The target was a RICIN domain-containing protein from Actinomycetes.

Target sequence, possibly a single domain: MRTLGRCIDATGNGTANGTLLQLWDCNGGGAQQWIPQANGTLRNPQSGRCLDSPNGSNGNGTRLQLWDCNGSPAQQFFKH

Starting nanobody, numbered sequentially along the chain: EVQLVESGGGLVQAGGSLRLSCVASGIFSDLLFAAWYRQPPGNERDWVATIIEDVIREADSVKGRFTVSRDNAKNTLYLQMNSLEPEDTATYYCWDILRKIWGQGTLVTVSS

Predicted complex (target, then binder):
Amino acid sequence: MRTLGRCIDATGNGTANGTLLQLWDCNGGGAQQWIPQANGTLRNPQSGRCLDSPNGSNGNGTRLQLWDCNGSPAQQFFKH
Amino acid sequence: EVQLVESGGGLVQAGGSLRLSCVASGIFSDLLFAAWYRQPPGNERDWVATIIEDVIREADSVKGRFTVSRDNAKNTLYLQMNSLEPEDTATYYCWDILRKIWGQGTLVTVSS
């Protein structure tokens, strides 16, 4: 069964560093595409950028963004 | 605070089935980016499957036998395990990818 909820979305179809993420209706667009990478990061193909947790903030209410892929702890989302 | 609670583990004979659940406890979690991992006794934690919004990927060792699903209304992630083998014996963990938190784990033991 297909999920009919919200998707993680780059606000305003943005691609630049610092573009904030939001919950948005799923539309199949490039702002909502996320590909796991071998180094534990999540890449958005449309922007060529990665999911990033700025300022080291974690937990509820953490503001997520697009940022140049750099492999830093801010971009590590998978565990080994 | 957000906590993940796995359940559904237990003892099952080879060839059997189990369904594991992962529920966000105390606060709603979307579980839009989530994964199942497992840790066999005395071994490293291994990746089992990932769900990224609508996209599911499974490890080759479980493909065709394990199915991942999510019930957004219940904030629950499921792992349906069929055709279980003794090699599937492990503690199974769910991982909330965006919040970077683990559940407590649920033990699955598959007897020959």

Every structure and every effect on binding described here was computed, not measured.

## Variant 1

The swap p.Leu32Asp, in CDR1, was predicted to weaken binding. Leu32 had rested against the target's Arg6, Cys7 and Ile8, and with aspartate the model could not place the nanobody reliably. A charge probably suited this partly greasy patch poorly. The starting design remained the baseline.

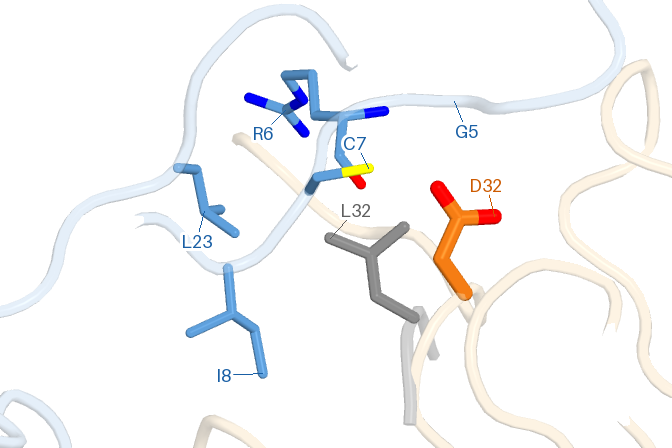
The swap p.Leu32Asp near target Arg6, Cys7 and Ile8, with the old side chain gray, the new one orange and target residues blue. Here and below, any dashes link polar atoms that lie close in one sampled model; the text counts only contacts that most of the models share.

## Variant 2

Next door in CDR1, p.Phe33Tyr was inferior by the score and was dropped. Phe33 had nestled against target Ile8, Trp34 and Leu42, whereas the tyrosine variant had no dependable pose. The added hydroxyl may have been costly to bury among those nonpolar side chains.

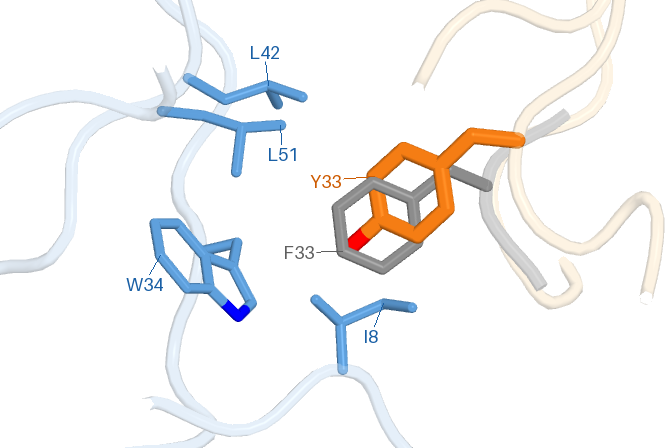
The swap p.Phe33Tyr with target Ile8, Trp34, Leu42 and Leu51.

## Variant 3

Combining CDR1 and CDR3 swaps, p.Phe33Leu/p.Leu98Ile was predicted to weaken binding and was discarded. Phe33 had covered target Ile8, Trp34 and Leu42, and Leu98 had met target Ile8 and Leu64. The variant's placement was uncertain. Both replacements were hydrophobic, so shape may have mattered, though neither could be blamed alone.

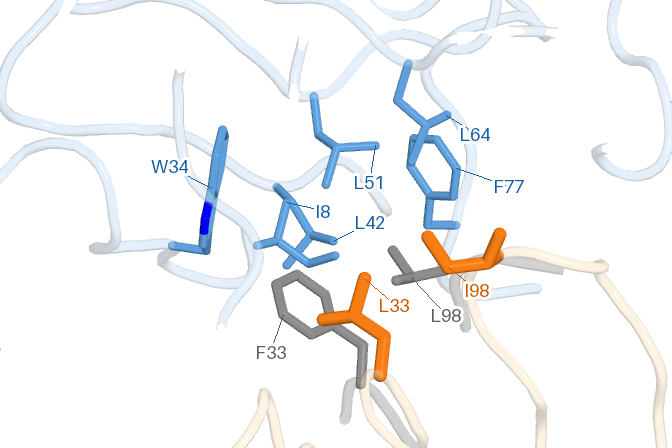
The swaps p.Phe33Leu/p.Leu98Ile with target Ile8, Trp34, Leu42 and Leu64.

## Variant 4

By the score, p.Asp30Arg/p.Leu98Glu, in CDR1 and CDR3, was inferior, and the baseline stood. Asp30 had only grazed target Leu23, while Leu98 had lain on target Ile8 and Leu64. No convincing complex emerged. A carboxylate facing those hydrocarbons was a plausible cause, but the charge reversal at 30 could have contributed.

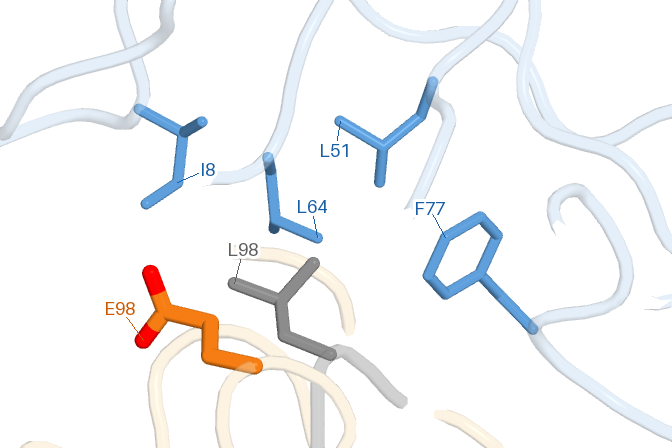
The swap p.Leu98Glu with target Ile8, Leu51, Leu64 and Phe77.

## Variant 5

The CDR1 pair p.Ile27Phe/p.Phe33Tyr was predicted to weaken binding and was not kept. Ile27 had made no lasting contact, and the pose again became unreliable. Tyrosine at 33 had done the same alone, and an extra ring at 27 did not rescue it.

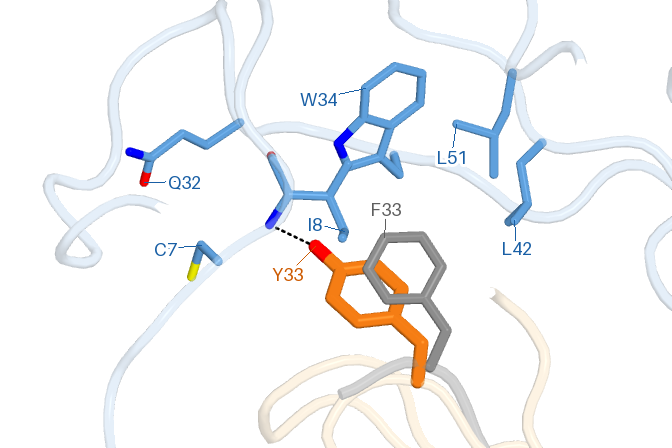
The swap p.Phe33Tyr among target Ile8, Trp34, Leu42 and Leu51.

## Variant 6

With p.Asp54Arg/p.Ile97Ser, in CDR2 and CDR3, the design was inferior by the score and was set aside. Asp54 had formed a salt bridge with target Arg2, and Ile97 had leaned on target Phe77 and Phe78. The variant could not be positioned with confidence. Either charge repulsion or lost hydrophobic cover might explain that.

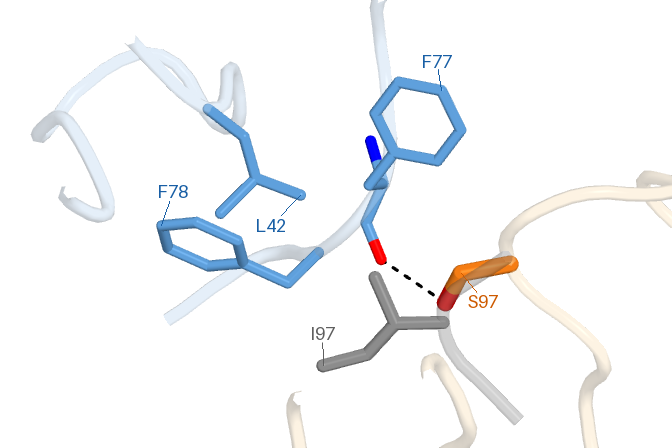
The swap p.Ile97Ser with target Leu42, Phe77 and Phe78.

## Variant 7

The pair p.Ile52Phe/p.Arg99Tyr, in CDR2 and CDR3, was predicted to strengthen binding greatly and became the baseline. Ile52 had touched target Pro36, but in a shifted pose Phe52 reached target Ile8, Trp34, Leu42 and Leu51. Arg99 had lacked a steady partner, and Tyr99 merely brushed target Leu23.

The binder's Phe33 traded target Ile8 and Trp34 for Leu51 and Leu64. Its Asp30 gained a salt bridge to target Arg6, while its Tyr37 lost a hydrogen bond to the backbone of target Lys79. A ring filling the hydrophobic patch seemed the likelier source of the gain, although the swaps arrived together.

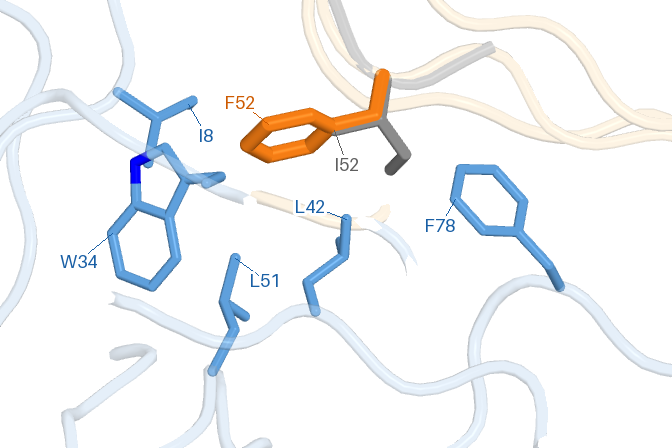
The swap p.Ile52Phe with target Ile8, Trp34, Leu42 and Leu51, the old binder laid onto the new pose.

## Variant 8

In CDR3, p.Leu98Tyr was superior by the score and was carried forward. Leu98 had contacted target Ile8, Leu23 and Leu64, and the tyrosine lay against target Gln22 and Leu23. The binder's Phe33 moved from target Leu42 and Leu51 to Arg6, Cys7 and Ile8, and its Asp30 lost the salt bridge. A broad ring may have fitted this strand better, though the contacts alone did not explain the gain.

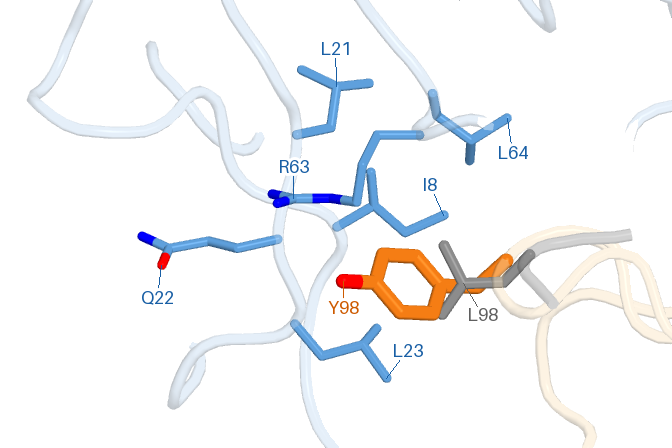
The swap p.Leu98Tyr with target Ile8, Gln22, Leu23 and Leu64.

## Variant 9

Predicted binding was essentially unchanged by p.Tyr99Phe in CDR3, so tyrosine stayed. Both rings sat against target Leu23, suggesting that the hydroxyl contributed little.

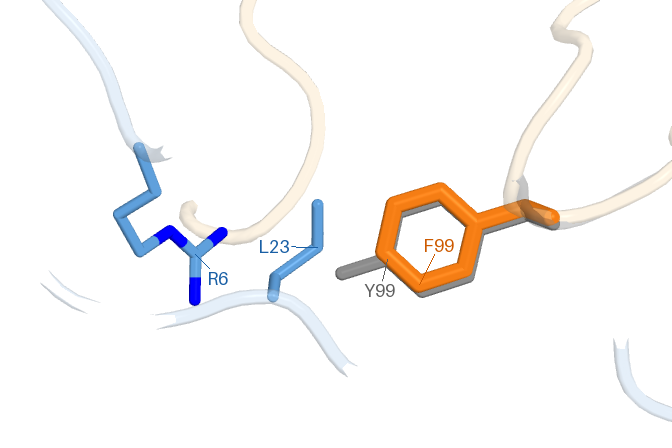
The swap p.Tyr99Phe with target Arg6 and Leu23.

## Variant 10

The CDR2 and CDR3 pair p.Arg57His/p.Tyr99Arg was level with the baseline by the score and was not adopted. Histidine kept arginine's contact with target Phe78, while Arg99 only skimmed target Leu23, where tyrosine had packed. The binder's Phe33 moved back toward target Leu42, Leu51 and Leu64. That arginine could return to 99 without evident cost pointed to Phe52 as the main contributor in variant 7.

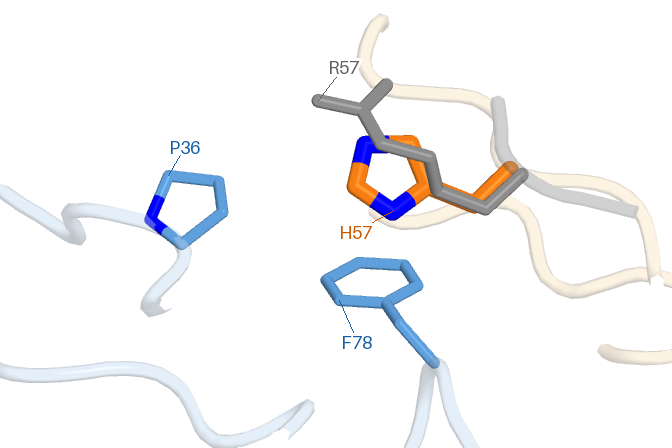
The swap p.Arg57His with target Pro36 and Phe78.

## Variant 11

Together, p.Leu32Val/p.Val55Ile, in CDR1 and CDR2, were predicted to strengthen binding and formed the new baseline. Leu32 had by then been resting on target Gly5, and valine met target Leu23 instead. Ile55 kept valine's contacts with target Pro36 and Phe78.

The binder's Asp30 recovered its salt bridge to target Arg6, and its Phe33 left target Arg6, Cys7 and Leu23 for Leu42 and Leu51. A smaller residue at 32 may have let CDR1 settle, or the extra carbon at 55 may have improved packing. The two effects were not separated.

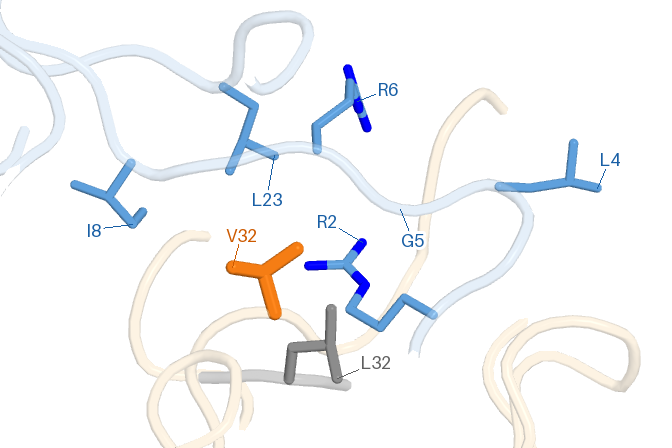
The swap p.Leu32Val with target Gly5, Arg6, Ile8 and Leu23.

## Variant 12

The score barely moved with p.Ser29Ala/p.Lys100Gly, in CDR1 and CDR3, and neither swap was kept. Alanine lost serine's faint touch on target Arg6. Lys100 had packed against target Gly59 and hydrogen-bonded to target Ser53 and the Thr62 backbone, whereas glycine just grazed target Asn58 and Gly59. Those bonds may have been worth little, as often happens when water competes for them.

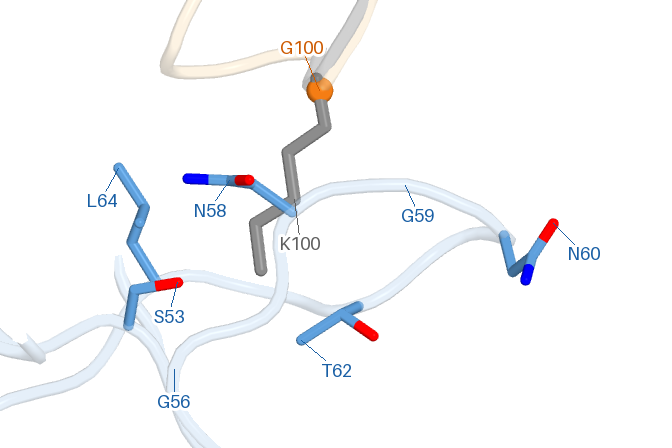
The swap p.Lys100Gly with target Ser53, Asn58, Gly59 and Thr62.

## Variant 13

The pair p.Phe28Ser/p.Thr50Ile, in CDR1 and CDR2, was predicted to weaken binding and was dropped. Residue 28 kept its backbone hydrogen bond to target Arg6. Ile50 still lay on target Phe77 and Phe78 but, lacking threonine's hydroxyl, lost the bond to the Phe77 backbone. The binder's Phe33 also lost target Leu42, and its Trp47 lost target Phe78. The missing hydroxyl was a plausible cause, though removing the ring at 28 might have unsettled CDR1.

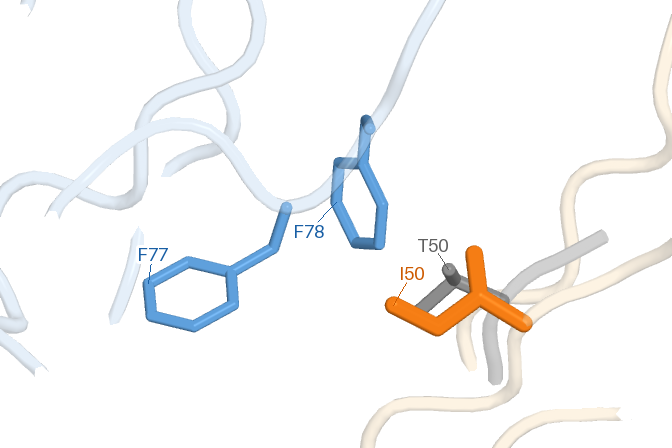
The swap p.Thr50Ile with target Phe77 and Phe78.

## Variant 14

By the score, p.Val32Phe/p.Phe52Tyr, in CDR1 and CDR2, was far inferior and was discarded. Phe32 added target Arg2 and Ile8 to valine's contact with Leu23. Tyr52 kept target Trp34 and Phe78 but lost Ile8, Leu42 and Leu51.

The binder's Phe28 and Asp30 both let go of target Arg6, and its Phe33 left target Leu64. New contacts from binder Trp95 to target Ser57, and from binder Tyr98 to the target Leu23 backbone, did not compensate. Crowding at 32, a hydroxyl in the hydrophobic patch, or both could have been responsible.

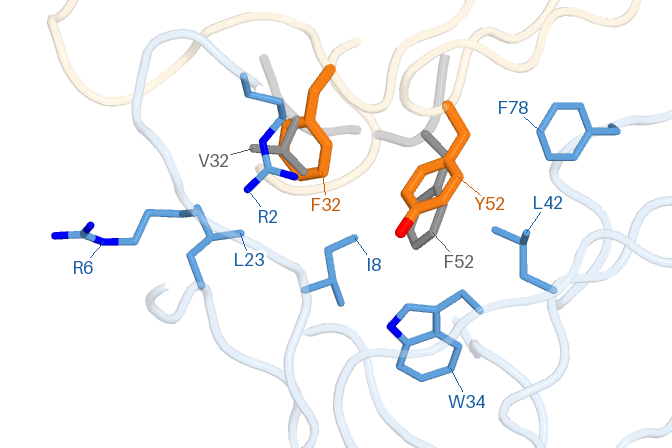
The swaps p.Val32Phe/p.Phe52Tyr with target Arg6, Ile8, Leu23, Trp34 and Leu42.

## Variant 15

In CDR3, p.Tyr98Phe left predicted binding about the same, and tyrosine was retained. In this baseline Tyr98 spanned target Ile8, Gln22, Leu23 and Leu64. Phenylalanine kept those and added target Leu21, while binder Lys100 lost its bond to the target Thr62 backbone. The ring, rather than the hydroxyl, appeared to matter.

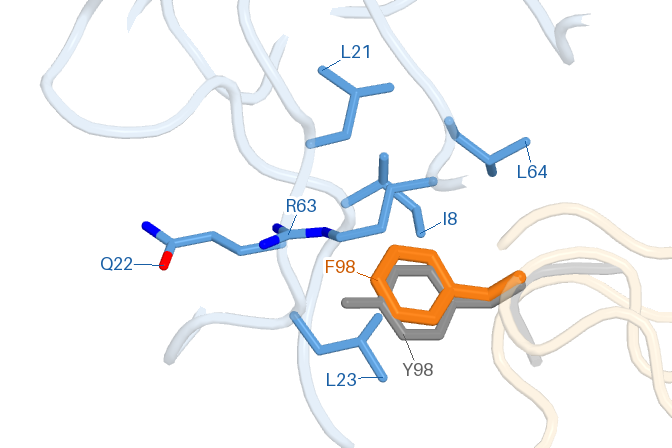
The swap p.Tyr98Phe with target Ile8, Leu21, Gln22, Leu23 and Leu64.

## Variant 16

The CDR1 swap p.Asp30Glu was comparable to the baseline by the score and was not taken up. Glutamate preserved the salt bridge to target Arg6 and also packed against it. Binder Phe28 lost its backbone bond to that arginine, while binder Asn72 gained one to the target Leu4 backbone. Either acid seemed to serve.

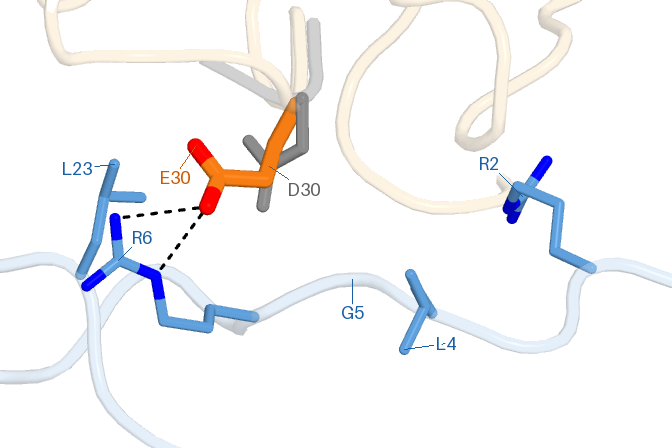
The swap p.Asp30Glu with target Leu4 and Arg6.

## Variant 17

No real change in binding was predicted for p.Arg57Gln in CDR2, so arginine stayed. Glutamine rested on target Phe78 as arginine and histidine had, suggesting that this contact needed no positive charge.

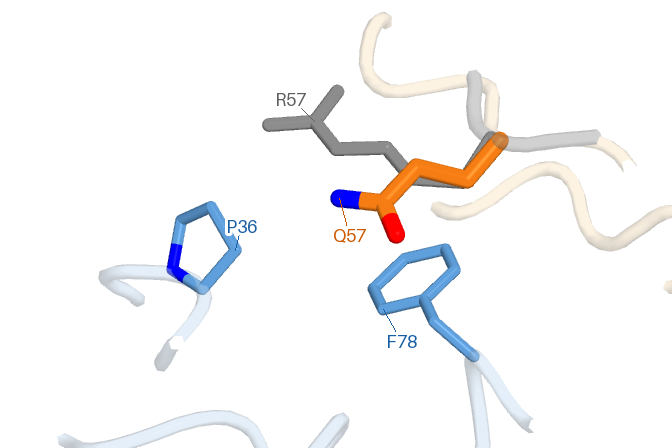
The swap p.Arg57Gln with target Pro36 and Phe78.

## Variant 18

The CDR3 swap p.Tyr98Lys was predicted to weaken binding sharply and was rejected. Lysine still reached target Leu23 and Leu64 but gave up Ile8 and Gln22. Binder Tyr99 lost target Leu23, and binder Phe28 and Asp30 lost their bonds to target Arg6. A flexible, charged chain was probably a poor substitute for a ring on this largely nonpolar surface, consistent with the glutamate-bearing variant 4.

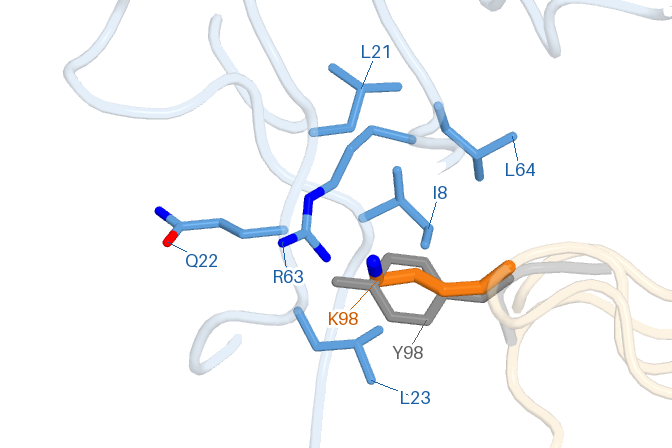
The swap p.Tyr98Lys with target Ile8, Gln22, Leu23 and Leu64.

## Variant 19

With p.Phe28Trp/p.Ile97Phe, in CDR1 and CDR3, the design was neither superior nor inferior by the score, and the baseline held. Trp28 only brushed target Arg6, where Phe28 had made a backbone hydrogen bond. Phe97 lay on target Phe77 as isoleucine had, and binder Tyr98 lost target Ile8. The added bulk brought no apparent benefit.

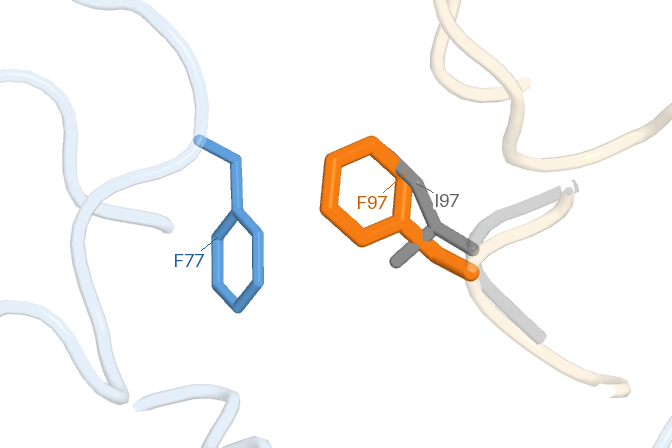
The swap p.Ile97Phe with target Phe77.

## What the predictions favored

The best design was variant 11, carrying p.Leu32Val/p.Ile52Phe/p.Val55Ile/p.Leu98Tyr/p.Arg99Tyr. It was far superior to the start by the score, with a confidently modelled interface.

Final sequence: EVQLVESGGGLVQAGGSLRLSCVASGIFSDLVFAAWYRQPPGNERDWVATIFEDIIREADSVKGRFTVSRDNAKNTLYLQMNSLEPEDTATYYCWDIYYKIWGQGTLVTVSS

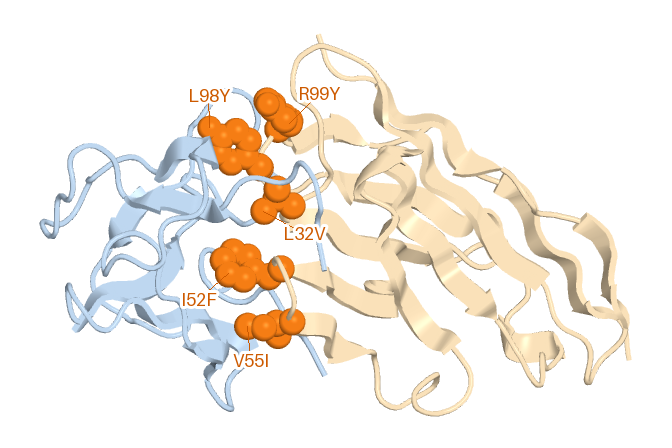
The whole final complex, with the target pale blue, the binder pale orange and side chains that differ from the start as orange spheres.

Above all, the predictions favored aromatic rings on the target's hydrophobic surface. Binder Phe52 covered target Ile8, Trp34, Leu42, Leu51 and Phe78, while binder Phe33 covered target Leu42, Leu51, Leu64 and Phe77. Binder position 98 did equally well with tyrosine or phenylalanine against target Ile8, Gln22, Leu23 and Leu64.

Around that core, they favored a compact nonpolar residue at binder position 32 and isoleucine at 55, tested only together, and an acid at 30 facing target Arg6. Binder Thr50 and Glu53 hydrogen-bonded to the target backbone at Phe77 and Ile8, although Glu53 was never varied. Binder positions 29, 57, 99 and 100 appeared tolerant.

The clearest things to avoid, by these predictions, were aspartate at binder position 32 and tyrosine at 33, both tested in the starting design, and lysine at 98. Paired swaps also cast doubt on a bulky ring at 32, a hydroxyl on the ring at 52 and the loss of the hydroxyl at 50.